An antibody Fv against a thioesterase domain-containing protein from Mycenaceae

The surface covered by the binder lay across helices, a stretch of sheet and several loops of a thioesterase domain-containing protein from Mycenaceae. It mixed aliphatic side chains with charged groups and exposed backbone.

Target sequence: MISRATAAMDAFHRSLPDAPFHDFKQIQGNLPAEEKRLNANILGFFLTGRGGPSKVTEPFGFAIGEKLKIVEMNVWERAGGGDVDSQLVVEVEITADMCNVFGAMNGACYAYLLDSLTISSMVMLGRIKGFDGTGLSQSMNIYWHHAALLGETIRVTTRSVFAGNRERLASCEIREKASGRLVSTGTHSFLHAGRATKL

The binder was an antibody Fv, with a heavy chain (HC) and a light chain (LC), each numbered sequentially.

Starting design: VH: QVQLVQSGAEVKKPGSSVKVSCKASGGSSNNLIYSWVRQAPGQGLEYLGWIDPDDGETKYNEKFKGRVTITADKSTSTAYMELSSLRSEDTAVYYCARTLKLYFGFYLSEYWGQGTMVTVSS VL: DVVMTQSPLSLPVTLGQPASISCRSSQSLVDEYGDTYLYWFQQRPGQSPRRLIYKASFRSSGVPDRFSGSGSGTDFTLKISRVEAEDVGVYYCMQSLQFPYTFGQGTKLEIK

This is the structural model for those sequences.
């Protein structure tokens, strides 16, 4: 039985148009094809505001959000069985508008990617388990290990780590695609905005 | 770890009924489906039906409709399968399985009971 | 009912060699969104079935990477790259697109 809150969330997600910059048929991973489509549409709305009840026409990072390529969506059972976590993999080519004056990706761009993409992985988990995966950022922790440079492609992998009643924790790993070199790691702690999901 | 323990072997006469239990321990308490599958000696697998303990919804293979009843008790994490009007061809090992369902139509993990031998003979 | 047909029904294999099992369905197992409802199970002697593969090609947790599944539509294959002694048993394909869910006849894998 689906709760009223879960049903309303599902109806909203299904109302969003197909994201024109994401071909869900190309997305790899074990998530069902319909769920890949819906989660791509949800991310498209959050990054661009298109097709939904957005208060802004071009939100912060809009040009960067349009360039993201969703590569993979997974759900994995935890060791010991009985519970699951989500995983999202996104690629983006680093362009000048993502860089500082020295041609390295700006530190703020890491925060933008971590923020939007870790919440996206938690929203995926929320659809899988029947809760609202959104929330308000409480903290982010970002470690820089190597620079990412203009013209390189990065692969951003995010995973759900913990979902309590309101508490959300997700992780992020960024690698340079061609070499596999570890560029950045981080975590994002956020809280569901006080509307309890009855699950 | 998730474990499913079934009730012991039974010997029954034709025309009688049998009720097999399947008690689960470990894992999630929500978003579960219990399934029943049987295997006649030396033969393949045959699906009987399933129950969702959250709302009591069931589905039965029409080959067995009217003879099979699947129930569950969520408070004890136990599923039951009852087969009535037994015939000699109902002699089989009966398995329960438990699946963690994902919302919106996807089932990820699956755990099996040890099986229960039911022998129907006069 | 969807009929599932396996080939071969008996498969003697030399230890360390590859094995391949085919499964054919009487209708496509792909839904309108592109998901495939084909599963592979292993049943070792005296044991309960164990799911190996779901969605035609994804290994279940704890299944060794020597097992792989492939195929689409109506034709599917389970491969074991190097057979080990513990792989002895019966292998079943199953569809879950249309109720009642149905199994293939089984393929008995034995070491020569």
């Amino acid at each position: 039985m689906i709760s009223r809150a879960t049903a309303a969330m599902d109806a909203f997600h299904r109302s969003l148009p197909d994201a024109p910059f994401h071909d869900f048929k190309q997305i790899q991973g074990n998530l069902p094809a319909e769920e890949k489509r819906l989660n791509a549409n949800i991310l498209g709305f959050f990054l661009t505001g298109r097709g939904g009840p957005s208060k802004v026409t071009e939100p912060f990072g809009f040009a960067i959000g349009e360039k993201l390529k969703i590569v993979e969506m997974n759900v994995w059972e935890r060791a010991g069985g009985g519970d699951v976590d989500s995983q999202l993999v996104v690629e983006v080519e680093i362009t000048a508008d993502m860089c500082n004056v020295f041609g390295a990706m700006n530190g703020a761009c890491y925060a933008y990617l971590l923020d939007s993409l870790t919440i996206s992985s938690m929203v995926m988990l929320g659809r899988i388990k029947g809760f609202d995966g959104t929330g308000l950022s409480q903290s982010m922790n970002i470690y820089w290990h190597h620079a990412a440079l203009l013209g390189e492609t990065i692969r951003v992998t995010t995973r759900s780590v913990f979902a309590g009643n309101r508490e959300r924790l997700a992780s992020c790993e960024i690698r340079e695609k061609a070499s596999g070199r570890l560029v950045s790691t981080g975590t994002h702690s956020f809280l569901h905005a006080g509307r309890a999901t009855k699950l | 770890q998730v474990q499913l323990v079934q009730s012991g072997a039974e010997v029954k006469k034709p025309g009688s009924s049998v009720k097999v239990s399947c008690k689960a321990s470990g894992g999630s308490s929500n978003n579960l489906i219990y399934s029943w599958v049987r295997q006649a000696p030396g033969q393949g697998l045959e699906y009987l039906g399933w129950i969702d303990p959250d709302d009591g919804e069931t589905k039965y293979n029409e080959k067995f409709k009217g003879r099979v009843t699947i129930t569950a008790d969520k408070s004890t994490s136990t599923a039951y399968m009852e087969l009535s009007s037994l015939r000699s061809e109902d002699t089989a090992v009966y398995y329960c399985a438990r699946t963690l369902k994902l919302y919106f139509g996807f089932y990820l993990s699956e755990y099996w009971g040890q099986g229960t031998m039911v022998t129907v003979s006069s | 009912d969807v009929v599932m047909t396996q080939s071969p029904l008996s498969l003697p294999v030399t230890l360390g060699q590859p094995a391949s099992i085919s499964c054919r369905s009487s209708q496509s197992l792909v839904d309108e969104y592109g998901d495939t409802y084909l599963y592979w199970f292993q049943q070792r002697p005296g044991q309960s079935p164990r799911r190996l593969i779901y969605k035609a090609s994804f290994r279940s947790s704890g299944v060794p990477d020597r097992f792989s599944g492939s195929g689409s539509g109506t034709d599917f294959t389970l491969k074991i790259s190097r057979v080990e002694a513990e792989d002895v048993g019966v292998y079943y394909c199953m569809q879950s697109l249309q109720f009642p869910y149905t199994f293939g006849q089984g393929t008995k894998l034995e070491i020569k």

All structures and binding effects described here were computed, and none was measured. At the start, CDR-H3 spanned target residues V75, E77, V84 and I128, while LC lay along target G29 to E34. Each candidate was compared with its parent, the best design up to that point.

With L to H at HC position 100, affinity was estimated to be lower than the parent's. The leucine, in CDR-H3, had rested against target D83 and V84. A more polar ring may have suited the valine poorly, but the candidate could not be placed reliably enough to tell. Leucine stayed.

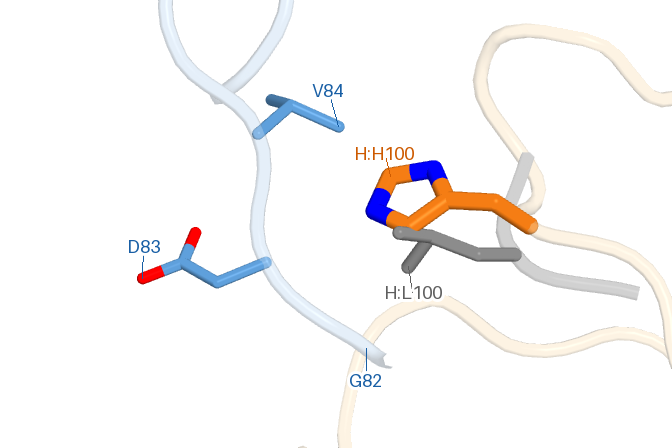
L to H at HC position 100, with the old side chain in gray, the new one in orange and target G82, D83 and V84 in blue. Dashes in these pictures mark polar contacts in a single prediction; the description keeps to bonds found in a majority of the models.

The mutation F to Y at HC position 104 left predicted engagement comparable to the parent's. The phenylalanine, also in CDR-H3, had lain against target D10 and R127, whereas tyrosine only grazed target R14, and HC D55 lost contact with target M1. Those contacts apparently contributed little in this setting. The parent was retained.

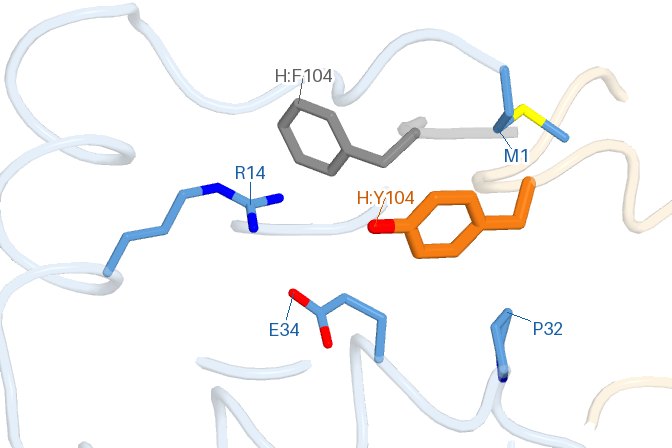
F to Y at HC position 104 near target M1, R14, P32 and E34, with the parent laid onto the new pose.

The next candidate carried W in place of L at HC position 102 and was modelled as a looser binder. This CDR-H3 leucine had made nonpolar contact with target V75 and I128. The indole may have been too bulky there, although no dependable structure was available to show it. The mutation was dropped.

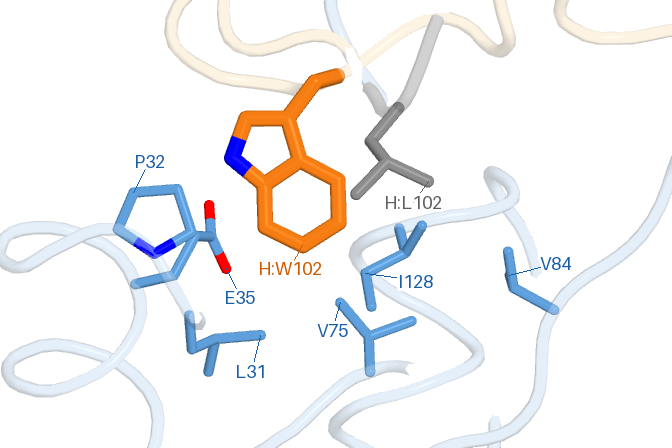
L to W at HC position 102, with target P32, V75, V84 and I128.

Changing D to F at LC position 35 was expected to weaken binding. The aspartate, in CDR-L1, had sat against target P32 and A33 and hydrogen-bonded to the A33 backbone. A phenyl ring cannot accept such a bond, a plausible cause of the loss, though the candidate's placement was uncertain.

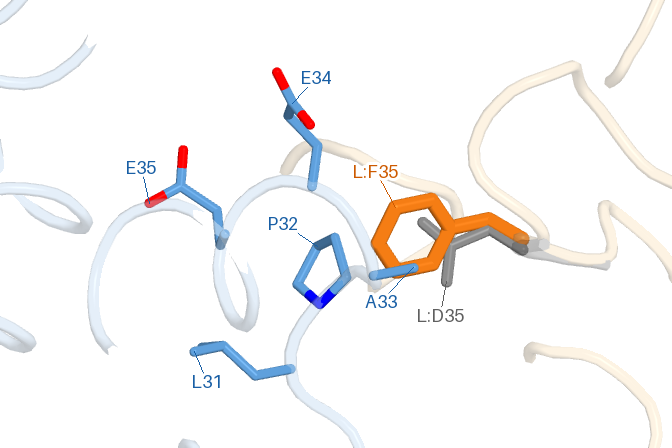
D to F at LC position 35 beside target L31 to E35, with the candidate laid onto the parent's pose.

For D to M at LC position 35, the prediction was reduced binding. Again no trustworthy pose emerged. Since a flexible nonpolar chain fell short as the rigid ring had, the missing backbone hydrogen bond seemed a likelier explanation than shape. Aspartate was kept.

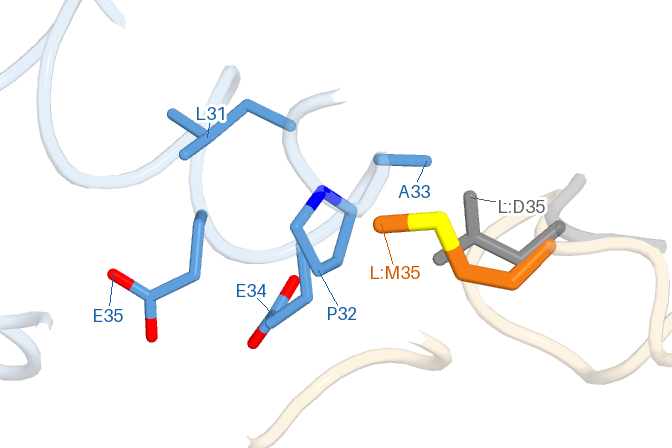
D to M at LC position 35 beside target L31 to E35, with the candidate laid onto the parent's pose.

With F to N at HC position 104, estimated affinity was higher than the parent's. Asparagine gave up the ring's contacts with target D10 and R127 and found no lasting partner, but the binder shifted. HC S28 gained a backbone hydrogen bond to target G81 and contact with D83, and HC N31 reached target K129. HC D55 left target M1, while HC Y103 lost target T6 and its backbone bond to I128. The benefit presumably arose from the rearrangement as a whole. This candidate became the parent.

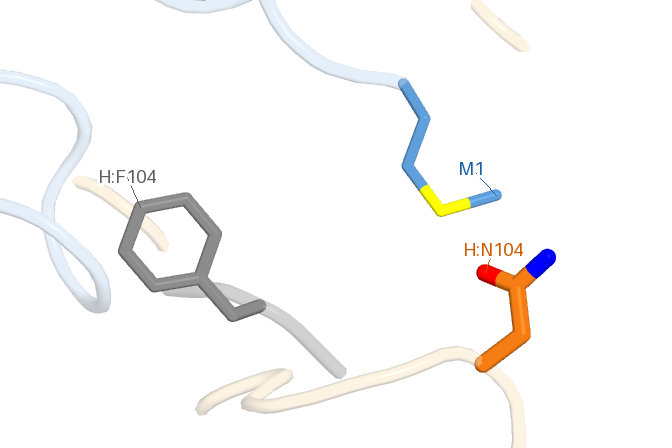
F to N at HC position 104 near target M1, with the parent laid onto the new pose.

The candidate with Y to R at HC position 103 was modelled as a far tighter binder. In the shifted pose, the CDR-H3 tyrosine had lain against target P32, E34 and E35, hydrogen-bonding to E35. Arginine kept contact with P32 and E34 and formed a salt bridge to E34. A positive charge probably complemented this acidic helix better than a neutral hydroxyl did. The mutation was carried forward.

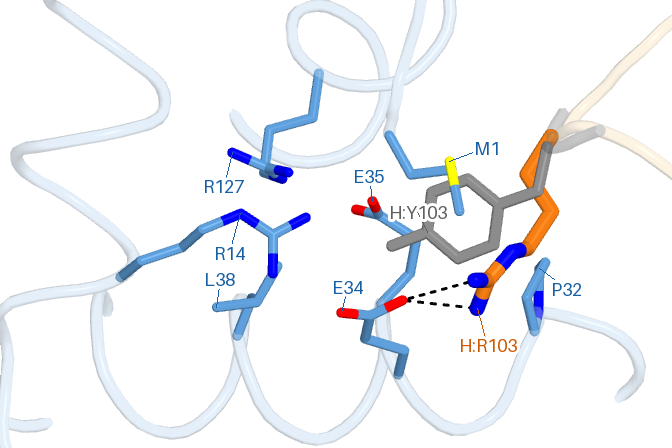
Y to R at HC position 103, with target R14, P32, E34 and E35.

Changing N to E at HC position 31 was expected to make binding much weaker. The CDR-H1 asparagine had hydrogen-bonded to the backbone of target I128 and touched K129; glutamate, whose carboxylate cannot donate a hydrogen bond, kept only the K129 contact. HC R103 traded its salt bridge with target E34 for one with D10, close to the like charge of target R14, and HC S109 lost its bond to target E77. The cost thus seemed spread across the interface, and asparagine stayed.

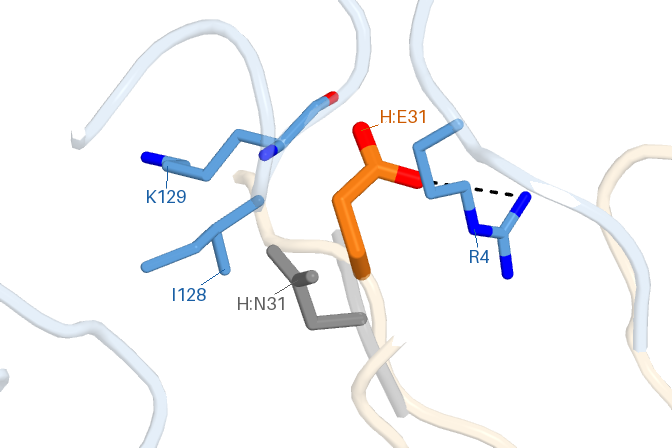
N to E at HC position 31, with target R4, I128 and K129.

For Y to V at LC position 33, the prediction was greatly reduced binding. The CDR-L1 tyrosine had covered target F24, A33, E34 and R37 and hydrogen-bonded to E34. Valine, short and without a hydroxyl, reached only A33. The binder moved and HC R103 lost its salt bridge, so the release of target E34 by both chains may explain the size of the effect. The parent stood.

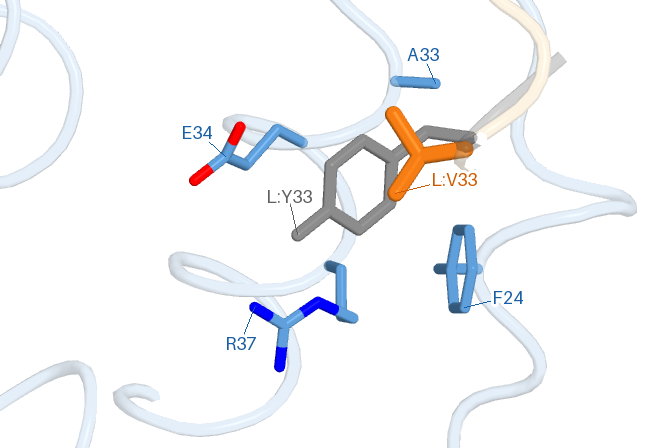
Y to V at LC position 33, with target F24, A33, E34 and R37.

With L to Y at HC position 102, affinity was estimated to be close to the parent's. Leucine had touched target P32 and V75; tyrosine kept P32 and hydrogen-bonded to E34 and E35. HC Y107 replaced HC F106 against target P32, LC K55 bonded to the target N30 backbone, and HC L100 left target V84. The polar gains apparently just offset the lost nonpolar contact, and leucine was retained.

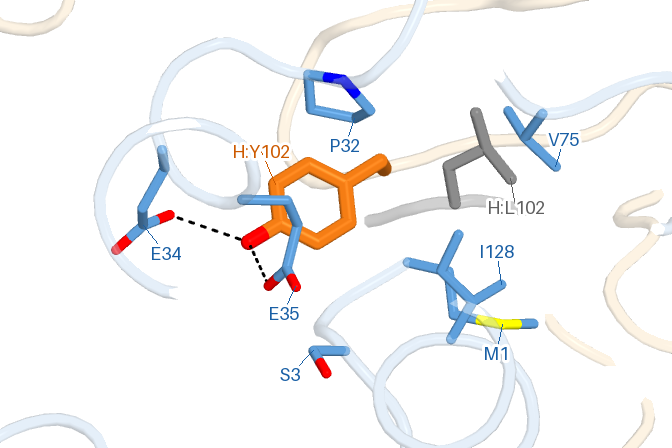
L to Y at HC position 102, with target P32, E34, E35 and V75.

The mutation Y to Q at HC position 111 lowered the estimated affinity. The tyrosine, at the end of CDR-H3, had hydrogen-bonded to target E77, whereas glutamine merely brushed target G82, perhaps lacking the reach. The pose shifted, LC Y33 lost target F24, and a bond from LC K55 to the target N30 backbone evidently did not compensate. Tyrosine stayed.

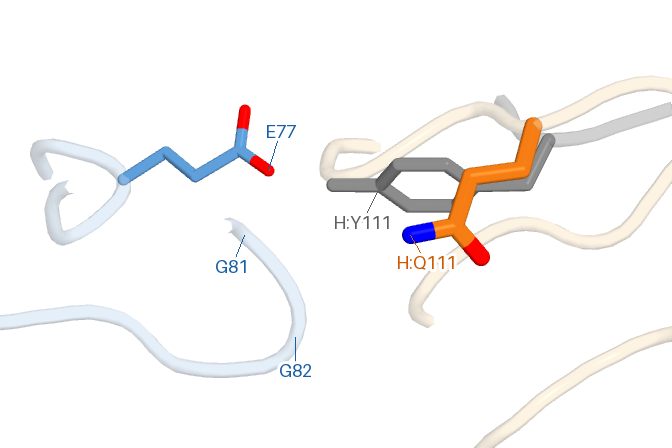
Y to Q at HC position 111, with target E77, G81 and G82.

The joint effect of R to L at HC position 103, N to F at HC position 104 and S to D at LC position 60 was improved predicted engagement. The binder shifted again. In place of arginine's salt bridge to target E34, leucine settled against target I2 and I128, with a backbone-to-backbone hydrogen bond to I128. The restored phenylalanine met target D10, E35 and R127, where asparagine had lacked a stable partner. LC position 60, in CDR-L2, made no persistent contact before or after.

Elsewhere, HC F106 spread onto target N30 and L31, and HC L102 left target P32 and took over target V84 from HC L100. HC N31 lost its bond to target I128. Better nonpolar packing may have outweighed the lost polar contacts, but no mutation could be credited alone. All three passed into the new parent.

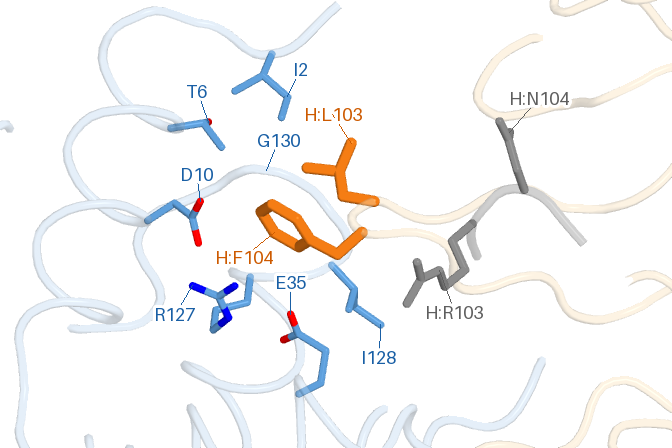
R to L at HC position 103 and N to F at HC position 104 near target I2, D10, E35, R127 and I128, with the parent laid onto the new pose.

A candidate combining S to N at HC position 28, Y to R at HC position 111 and Y to E at LC position 33 was modelled as a looser binder. Arginine formed a salt bridge with target E77, which the tyrosine had only skimmed in this parent. However, the CDR-H1 asparagine touched target G82 more lightly than serine had, and the LC glutamate made only glancing contact with target A33 and E34, where tyrosine had rested on E34. Repulsion between the glutamates was a plausible cause, though not an isolated one. None was kept.

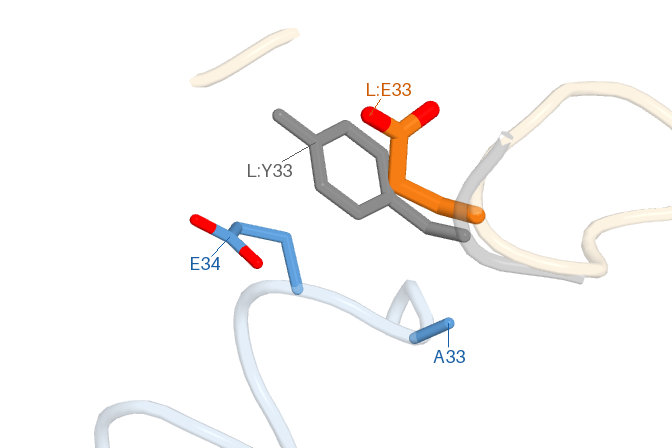
Y to E at LC position 33, with target A33 and E34.

Changing I to V at HC position 33, L to G at HC position 103 and F to D at HC position 106 was expected to weaken binding greatly. The CDR-H1 isoleucine had held no stable contact, but the leucine had met target I2 and I128, and the phenylalanine had covered target N30, L31, P32, V75 and I128. Stripping nonpolar surface from CDR-H3 and adding a charge probably did the harm, although the pose was unreliable and the effects could not be separated. The parent was retained.

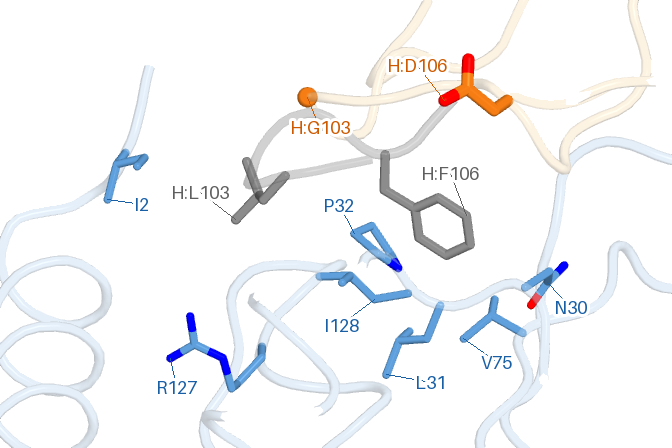
F to D at HC position 106 and L to G at HC position 103 near target I2, P32, V75 and I128, with the candidate laid onto the parent's pose.

For A to V at LC position 56, the prediction was essentially unchanged binding. Neither side chain at this CDR-L2 position engaged the target consistently, so the added bulk presumably had nothing to act on. Alanine stayed.

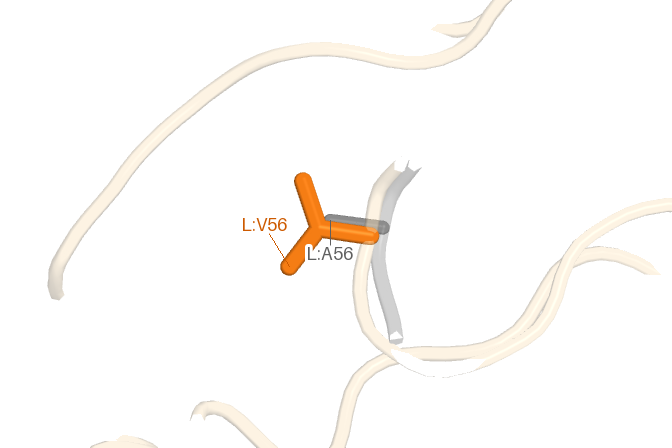
A to V at LC position 56, with no target residue near enough to be drawn.

The best design was the candidate that combined HC L103, HC F104 and LC D60. Because HC position 104 had returned to phenylalanine, it differed from the start only by Y to L at HC position 103 and S to D at LC position 60. It was predicted to bind far better than the start, with a confidently modelled interface.

Final design: VH: QVQLVQSGAEVKKPGSSVKVSCKASGGSSNNLIYSWVRQAPGQGLEYLGWIDPDDGETKYNEKFKGRVTITADKSTSTAYMELSSLRSEDTAVYYCARTLKLLFGFYLSEYWGQGTMVTVSS VL: DVVMTQSPLSLPVTLGQPASISCRSSQSLVDEYGDTYLYWFQQRPGQSPRRLIYKASFRDSGVPDRFSGSGSGTDFTLKISRVEAEDVGVYYCMQSLQFPYTFGQGTKLEIK

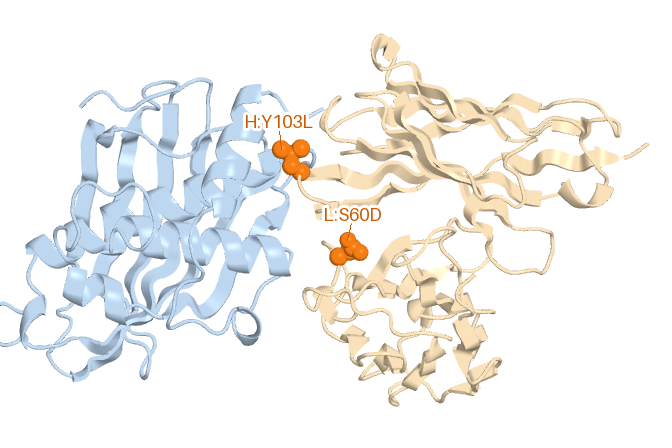
The whole final complex, with the target in pale blue, the binder in pale orange and the side chains that differ from the start as orange spheres.

The predictions favored a largely nonpolar CDR-H3: HC L102 against target V84 and I128, HC L103 against target I2 and I128 with a backbone bond to the latter, and HC F106 across target N30 to P32, V75 and I128. Around this core they favored leucine at HC position 100, tyrosine at HC position 111 and LC position 33, and a small hydrogen-bond acceptor at LC position 35 for the target A33 backbone. Bonds from HC S109 to target E77 and LC Y54 to target N30 also held the rim, though neither position was varied.

Preferences at HC positions 103 and 104 appeared to depend on pose, with arginine and asparagine suiting one arrangement, and leucine and phenylalanine the best one. The predictions disfavored histidine at HC position 100, tryptophan at HC position 102, glutamate at HC position 31, valine at LC position 33 and nonpolar residues at LC position 35. With less certainty, since the mutations came in groups, they also argued against glycine at HC position 103 and acids at HC position 106 or LC position 33.